Varying a nanobody against an AsnC family transcriptional regulator

The surface that this nanobody covers on its target, an AsnC family transcriptional regulator from Alphaproteobacteria, is formed mainly by two helical stretches and the loops leading into them. One presents a histidine, a threonine and glutamates among hydrophobic side chains. The other offers a largely nonpolar patch between an arginine and a glutamate.

Target sequence: MLKDDLRRILLDRVRTANPATYKGLADHLGLKPPQTIHRVTEALETLMAEDAAAGRPLLAALCVSRLEPGLPARGFFVAAEALGLFSGAPDGPEASAFHARELQRALDFYRRPGPDAS

Starting nanobody sequence: ELQLVESGGGLVQAGGSLTVSCAASGFLASTDNVGWSRQAPGKERELVAGIIGPSLLIYADTVKGRFTISRDNAKNTLYLQMNSLKPEDTAMYYCARITALGWSANDYAYWGQGTQVTVSG

Predicted complex (target, then binder):
Amino acid sequence: MLKDDLRRILLDRVRTANPATYKGLADHLGLKPPQTIHRVTEALETLMAEDAAAGRPLLAALCVSRLEPGLPARGFFVAAEALGLFSGAPDGPEASAFHARELQRALDFYRRPGPDAS
Amino acid sequence: ELQLVESGGGLVQAGGSLTVSCAASGFLASTDNVGWSRQAPGKERELVAGIIGPSLLIYADTVKGRFTISRDNAKNTLYLQMNSLKPEDTAMYYCARITALGWSANDYAYWGQGTQVTVSG
Repeated sequence: MLKDDLRRILLDRVRTANPATYKGLADHLGLKPPQTIHRVTEALETLMAEDAAAGRPLLAALCVSRLEPGLPARGFFVAAEALGLFSGAPDGPEASAFHARELQRALDFYRRPGPDAS
Repeated sequence: ELQLVESGGGLVQAGGSLTVSCAASGFLASTDNVGWSRQAPGKERELVAGIIGPSLLIYADTVKGRFTISRDNAKNTLYLQMNSLKPEDTAMYYCARITALGWSANDYAYWGQGTQVTVSG
């Protein structure tokens, strides 16, 4: 399933602290037009819901804006609000703090020390 | 198969109001994310308003306070009520399934023919 492939890719990227863009994920998945970005974001929102329900950090925090590298797309905060994880302006200091915390949580939780970690 | 058909566009004077609607046929769950996008001549398509899940409403800054999105799940119909229309609102309006993550995405799940809204004056 596209969602399962996306989770594997993001787990590999979190291990190397390697942020992703939606286009980069679409390319890695080998997606061809049309609707490649929509297909990625739909699968990624499913992953966000799964992570939230399980109490896991959001792997989606690794996704950054193509236009402003190092910053999440503004839709990250809308999606987080829909899940009840965030409230506030999507471009304010609270949003930046939330993303920084979530990214750090993901790096700590999903990265495994040592060569045999999965 | 989900099909989305837009209607209700037309010519309206600046300051006027217009409601466009989108009839869905096929499966559309009451919690599916839905929205309206628009494309003006020479511009990229932009998301105008959305319903995320059952109740979270989002609006582009350029229409906030003037436009209202709503959904009638019993009729499988999505509405966009547009008040205080400006010439800058002139565009082809499309409804679609959306994602919150793709707030400004250029690649939507479904593109119908759209419905033209033209604001004169």

All structures and binding outcomes described here come from computation, and none has been measured. Residues are numbered sequentially along each chain, not by an antibody scheme.

In the starting design, binder residues T99, A100 and L101 of the CDR3 loop lie across the two stretches, while CDR2 rests on target V78, E81 and A82. Binder N33 in CDR1 hydrogen-bonds to target E45, and binder R97 forms a salt bridge with target E42. Each candidate is made by mutating the incumbent, the best nanobody so far, and is judged against it.

The first candidate carries A100→S. The alanine packs against target V78 and A79, and its backbone hydrogen-bonds to target E45. The mutation is predicted to be strongly deleterious and is dropped. No reliable bound structure emerges, but a plausible cause is the cost of burying a hydroxyl against nonpolar side chains.

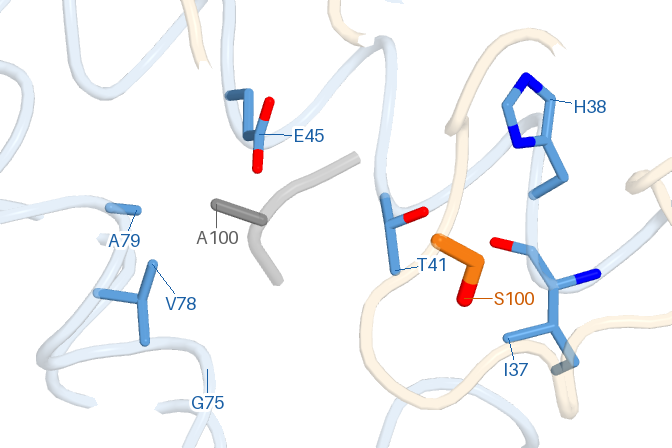
A100→S laid onto the earlier design's pose near target E45, V78 and A79, with the old side chain gray, the new one orange and target residues blue. In every panel, a dashed line is a polar contact in that particular model; only those that persist from model to model count as bonds in the text.

Y108→F removes the hydroxyl from a CDR3 tyrosine that has no steady contact with the target. It is predicted to be neutral, so the starting design stays. The phenylalanine finds no partner either. Binder N33 and T99 lose contacts with target E45, apparently at little cost.

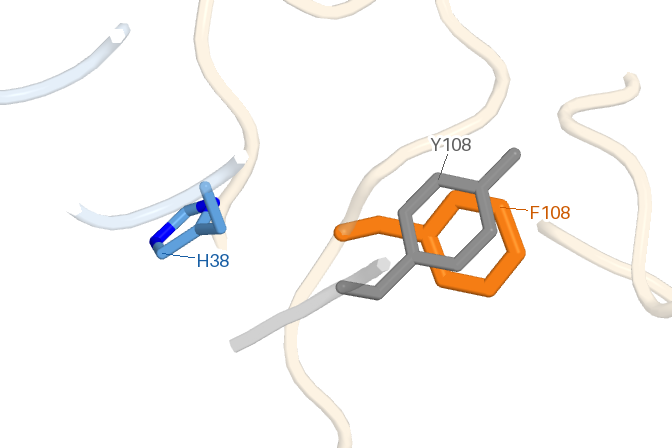
Y108→F, shown with target H38.

S104→D places a carboxylate in CDR3, where the serine makes no lasting target contact. This is predicted to strengthen binding, and the candidate becomes the incumbent. The aspartate only grazes target R74 and G75, but binder D61, in the framework, gains a salt bridge with that arginine. Added negative charge probably suits this positive spot on the target.

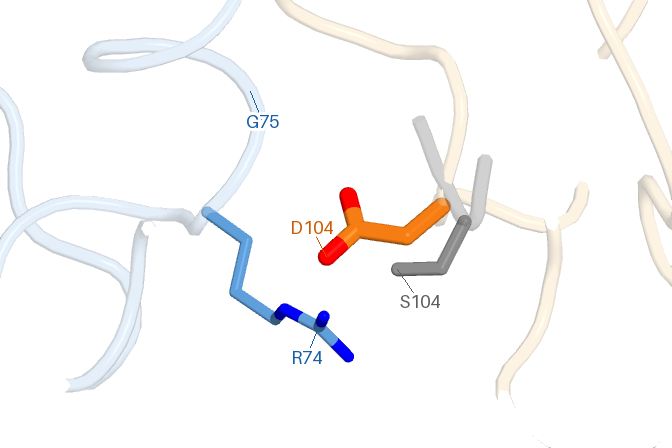
S104→D, shown with target R74 and G75.

T99→S trims a methyl group from a threonine that hydrogen-bonds to target T41 and packs against target T41, E42 and E45. The mutation is expected to reduce affinity sharply and is not kept. The nanobody can no longer be placed with confidence. Since serine retains a hydroxyl, the methyl probably matters, either for packing or for orienting that hydroxyl.

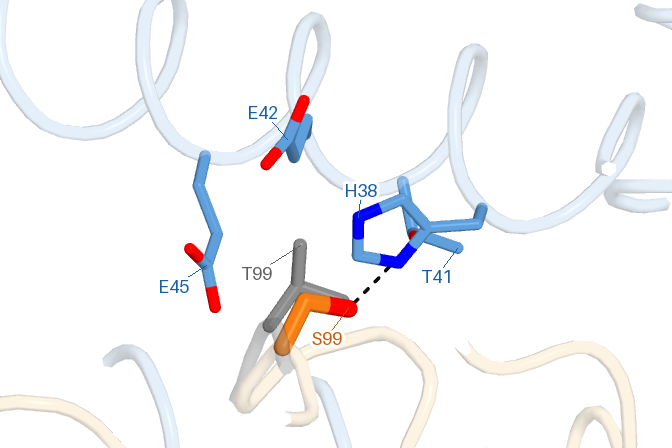
T99→S among target H38, T41, E42 and E45.

The next candidate is L56→I + G102→A. The CDR2 leucine lies against target E81 and A82, and the CDR3 glycine brushes target T41. Together the mutations are predicted to be neutral, and neither is retained. Isoleucine keeps the leucine's partners, and alanine now packs against target T41, so a closer contact need not bring a gain.

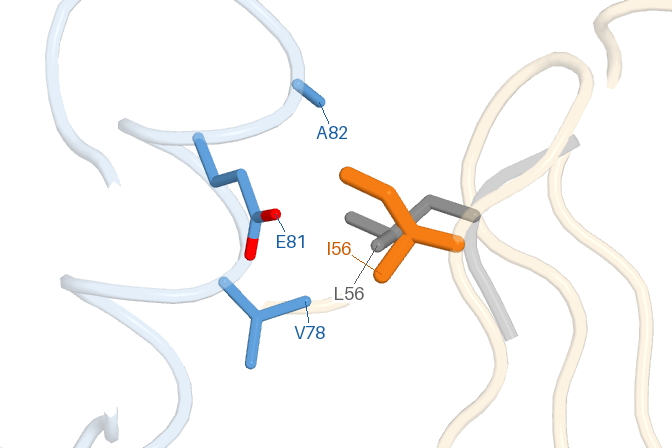
L56→I beside target V78, E81 and A82.

D107→E + Y110→M alters the far end of CDR3. In the incumbent, the aspartate hydrogen-bonds to the backbone of target Q35, T36 and I37 and to the T36 side chain, and packs against Q35 and I37. The tyrosine just reaches target Q35. Affinity is expected to stay about the same, and the incumbent stands. Glutamate still holds the backbone of target T36 and I37, methionine makes no steady contact, and binder L101 loses touch with target F76. The aspartate's full network therefore seems dispensable.

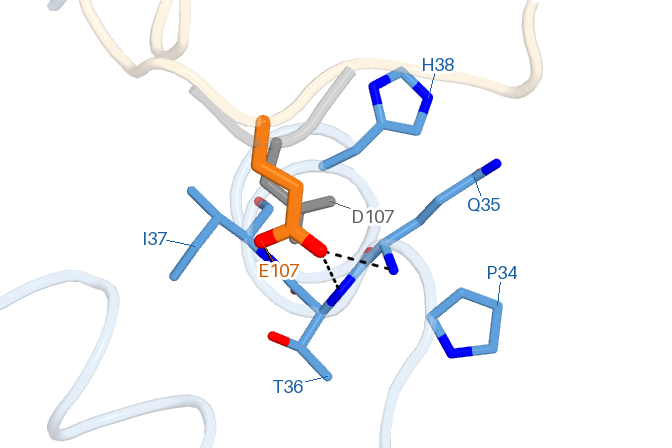
D107→E beside target residues P34 to H38.

L101→W + D107→K reverses the charge of that same aspartate and enlarges a leucine nestled among target T41, L44, E45, M48, F76 and A79. The pair is predicted to weaken binding and is set aside. No dependable complex is obtained. Tryptophan may overfill the pocket, and lysine cannot accept hydrogen bonds from backbone amides, but the two effects cannot be separated.

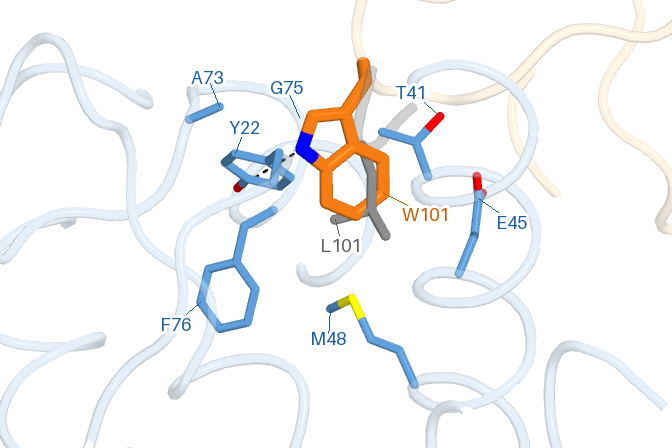
L101→W among target Y22, T41, E45, M48 and F76.

L56→P replaces the CDR2 leucine that rests on target E81 and A82. It is predicted to diminish binding, so leucine stays. Proline makes no steady target contact, probably because its ring curls back onto the backbone and falls short of the helix. It may also distort the loop.

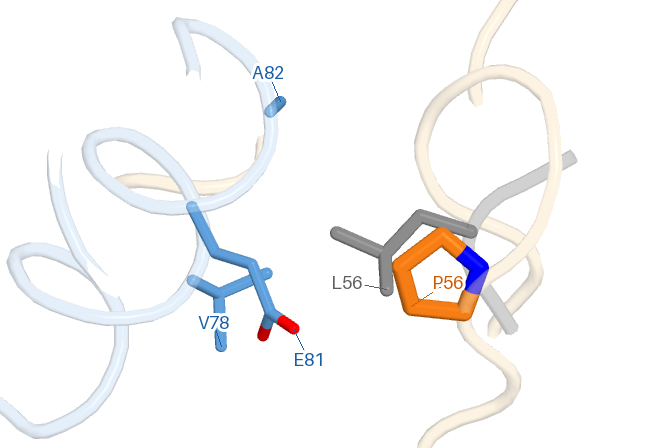
L56→P beside target V78, E81 and A82.

D107→S puts a small, uncharged side chain in place of the aspartate that holds target Q35, T36 and I37. The mutation is expected to enhance affinity and joins S104→D in the incumbent. Serine packs against target I37 and hydrogen-bonds to the backbone of target H38. Elsewhere, binder I52 and D104 gain packing against target V78 and A73 respectively, while binder I58 leaves target V78 and binder D61 loses its salt bridge. The shorter side chain may let the nanobody settle differently against the start of the helix.

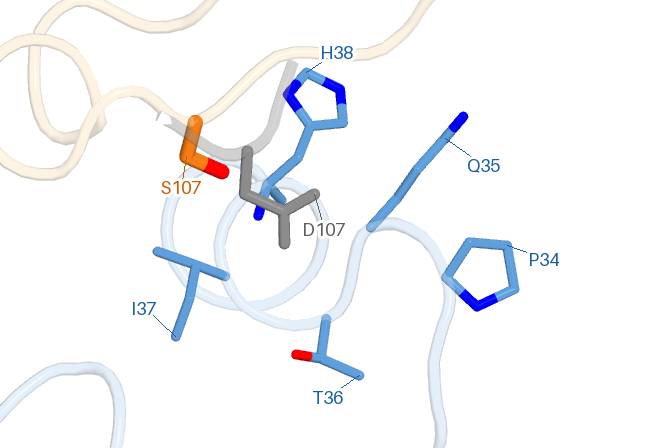
D107→S beside target residues P34 to H38.

L56→I is now tried alone, again replacing the leucine against target E81 and A82. The predicted effect is neutral, and the incumbent is unchanged. Isoleucine touches the same residues, which suggests that this patch accepts either branching pattern.

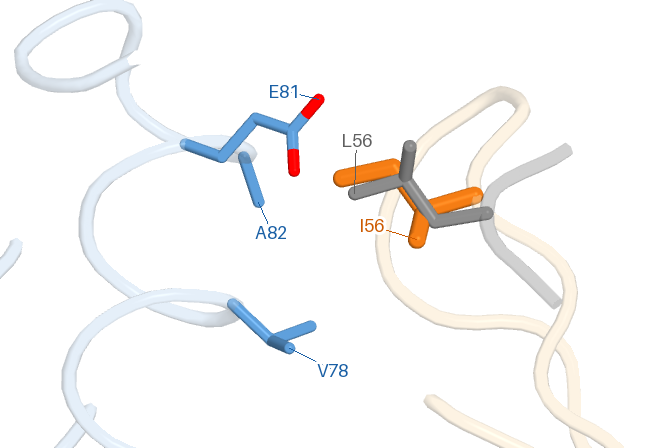
L56→I with target V78, E81 and A82.

I58→Q + L101→T makes two hydrophobic positions polar. The isoleucine now lies against target R74, and the leucine sits among target T41, L44, E45, M48 and F76. This candidate is predicted to be highly deleterious and is discarded. Its bound position is uncertain. Threonine would probably leave the pocket underfilled, although the glutamine may share the blame.

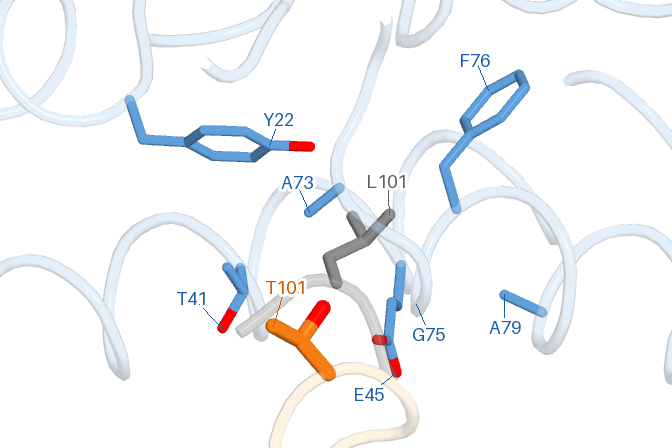
L101→T among target Y22, T41, E45, F76 and A79.

In N33→Y + T99→N, the CDR1 asparagine being replaced only skims target E45 in the incumbent, while the threonine bonds to target T41 and packs along its helix. The combination is predicted to weaken binding greatly and is rejected. With no trustworthy structure, the cause stays open: the new asparagine may fit poorly in the threonine's place, or the tyrosine may crowd the interface.

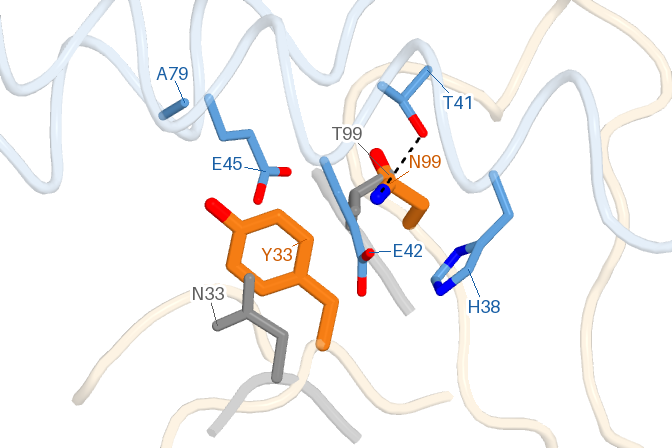
N33→Y + T99→N near target T41, E42, E45 and A79.

I58→L + S107→D changes the isoleucine against target R74 and restores aspartate where serine contacts target I37 and H38. It is expected to reduce affinity markedly, and the incumbent holds. The leucine packs against target V78 instead. The aspartate touches target I37 but has neither the serine's hydrogen bond nor its own earlier ones. An unpaired carboxylate could be costly, though the leucine may contribute too.

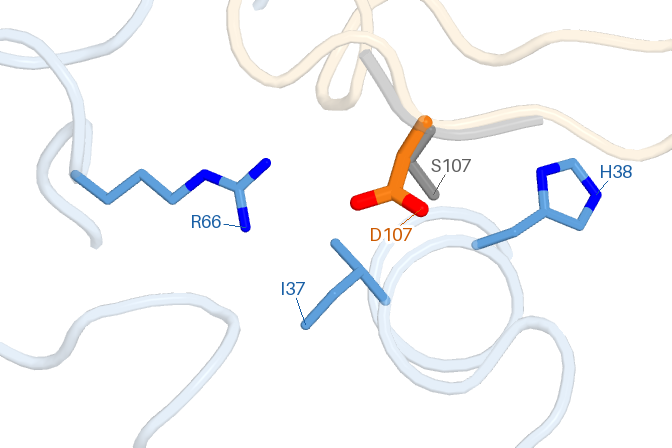
S107→D with target I37, H38 and R66.

A100→H introduces a ring where the alanine's methyl meets target V78 and A79. The mutation is predicted to diminish binding severely, and alanine is retained. No convincing bound arrangement is found. Taken with the serine result, this suggests a tight, nonpolar space that tolerates neither bulk nor polarity.

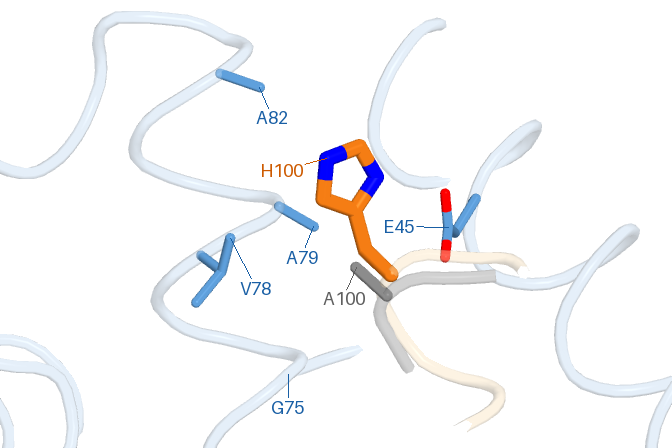
A100→H near target E45, G75, V78, A79 and A82.

T99→Y puts an aromatic side chain in place of the threonine lying against target T41, E42 and E45. It is predicted to be strongly deleterious and goes no further. The complex cannot be modelled reliably. Tyrosine is probably too large, and would carry its hydroxyl well beyond the threonine's partner.

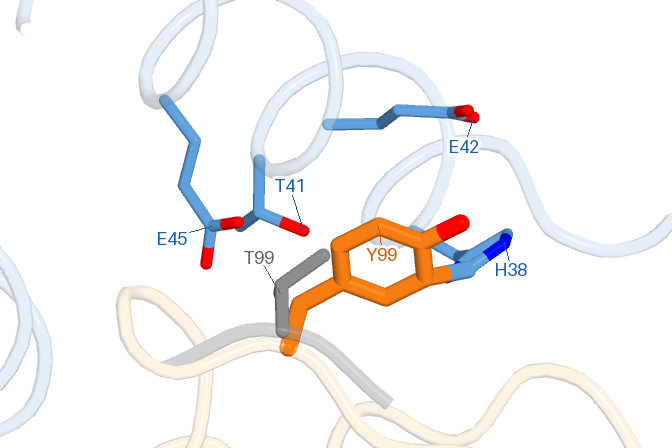
T99→Y among target H38, T41, E42 and E45.

I98→L + Y110→W alters two CDR3 residues that lightly touch target H38 and Q35 respectively. The pair is expected to reduce affinity greatly and is not adopted. The nanobody has no well-defined placement, and such slight original contacts do not explain the loss. Either residue might help shape the loop.

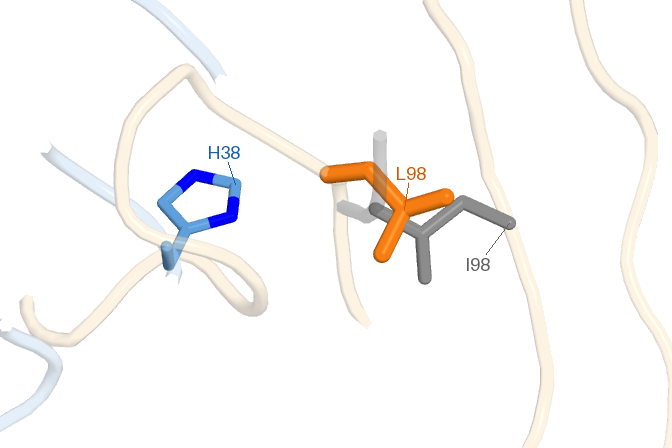
I98→L laid onto the earlier design's pose, with target H38.

I98→V shortens the same isoleucine at the edge of target H38. This is predicted to weaken binding, so isoleucine remains. Valine keeps the glancing contact, while binder L56 loses its packing against target E81. The effect looks indirect, as though the isoleucine supports the conformation that CDR3 presents to the target.

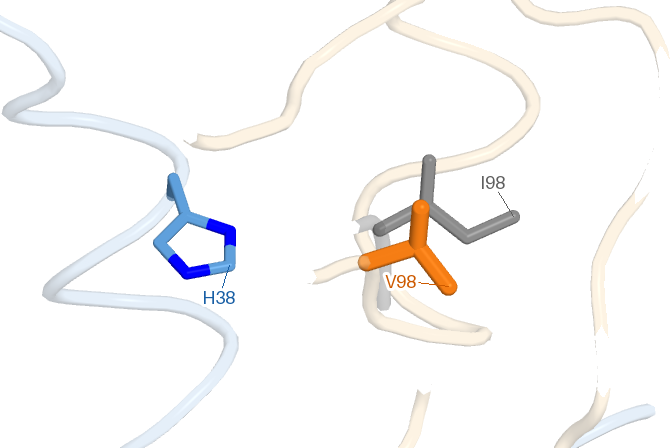
I98→V, shown with target H38.

L56→I + Y59→F changes two CDR2 residues, the leucine against target E81 and A82 and a tyrosine that grazes target R74. The candidate is predicted to boost binding and becomes the incumbent. Isoleucine keeps the same partners, the backbone of binder F59 hydrogen-bonds to target R74, and binder D61 regains its salt bridge to that arginine. Because L56→I alone is predicted to be neutral in the same background, Y59→F is the likely source of the gain. Tyrosine has the same backbone, so losing the hydroxyl presumably helps by letting this segment shift.

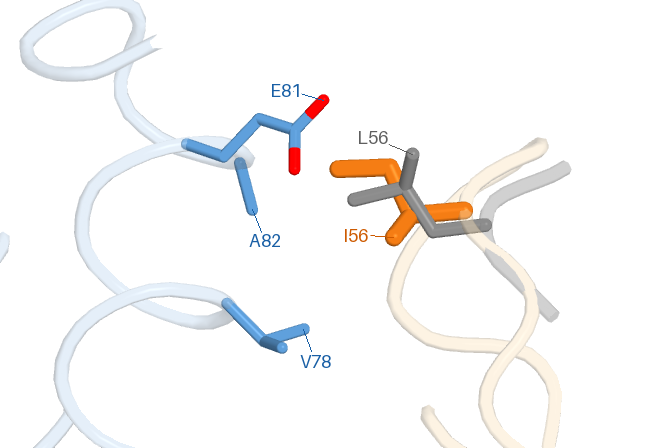
L56→I near target V78, E81 and A82.

T99→V + S107→D removes two hydroxyls, from the threonine bonded to target T41 and the serine bonded to the backbone of target H38. The pair is predicted to be highly deleterious and is not carried forward. Valine preserves the threonine's packing without its hydrogen bond, and aspartate again holds the backbone of target Q35, T36 and I37. Binder I58 gains contact with target V78, but binder R97, A100 and D104 lose theirs with target E42, V78 and A73 respectively. Both mutations may contribute to this rearrangement.

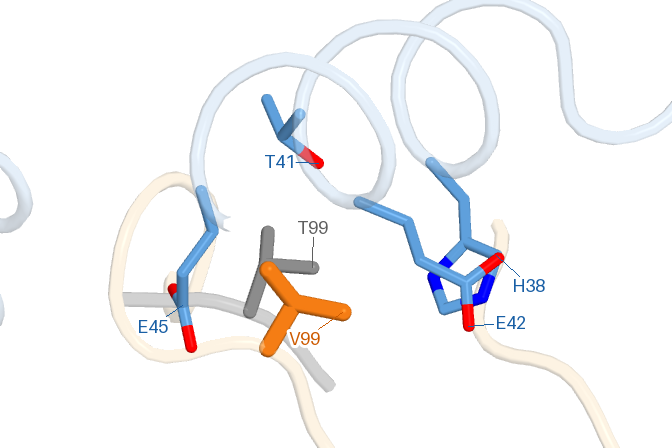
T99→V among target H38, T41, E42 and E45.

The best design overall carries L56→I + Y59→F + S104→D + S107 in place of D107. It is predicted to bind far more strongly than the starting nanobody, and its modelled interface is of moderate confidence.

Final nanobody sequence: ELQLVESGGGLVQAGGSLTVSCAASGFLASTDNVGWSRQAPGKERELVAGIIGPSILIFADTVKGRFTISRDNAKNTLYLQMNSLKPEDTAMYYCARITALGWDANSYAYWGQGTQVTVSG

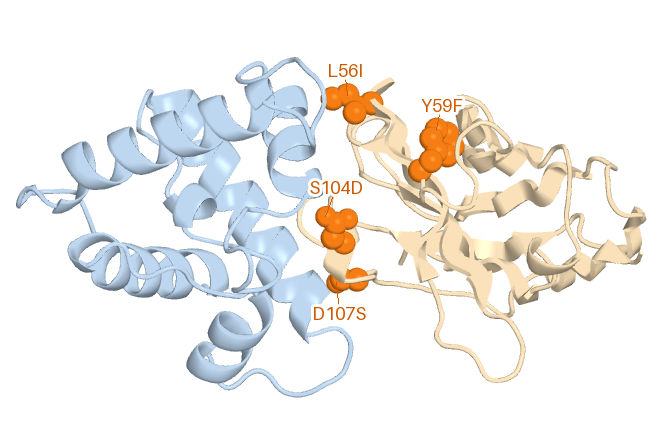
The whole final complex, with the target pale blue, the binder pale orange and the side chains that differ from the start as orange spheres.

The predictions favor a closely fitted CDR3 core against this target. Binder position 99 calls for threonine, which both packs along the helix and hydrogen-bonds to target T41. Position 100 calls for a small, nonpolar alanine against target V78 and A79. Leucine at 101 fills the pocket lined by target L44, M48 and F76, although its replacements are tested only alongside other mutations. Polar contacts surround this core: binder N33 and the backbone at 100 and 101 bond to target E45, and binder R97 pairs with target E42.

At the edges, the predictions favor serine over aspartate at binder position 107, beside target I37 and H38. They also favor engaging target R74, with binder aspartates at 61 and 104, isoleucine at 58 and phenylalanine at 59. Either leucine or isoleucine serves at binder position 56. The changes to avoid are proline at 56, shortening the isoleucine at 98, smaller or bulkier side chains at 99, and added size or polarity at 100.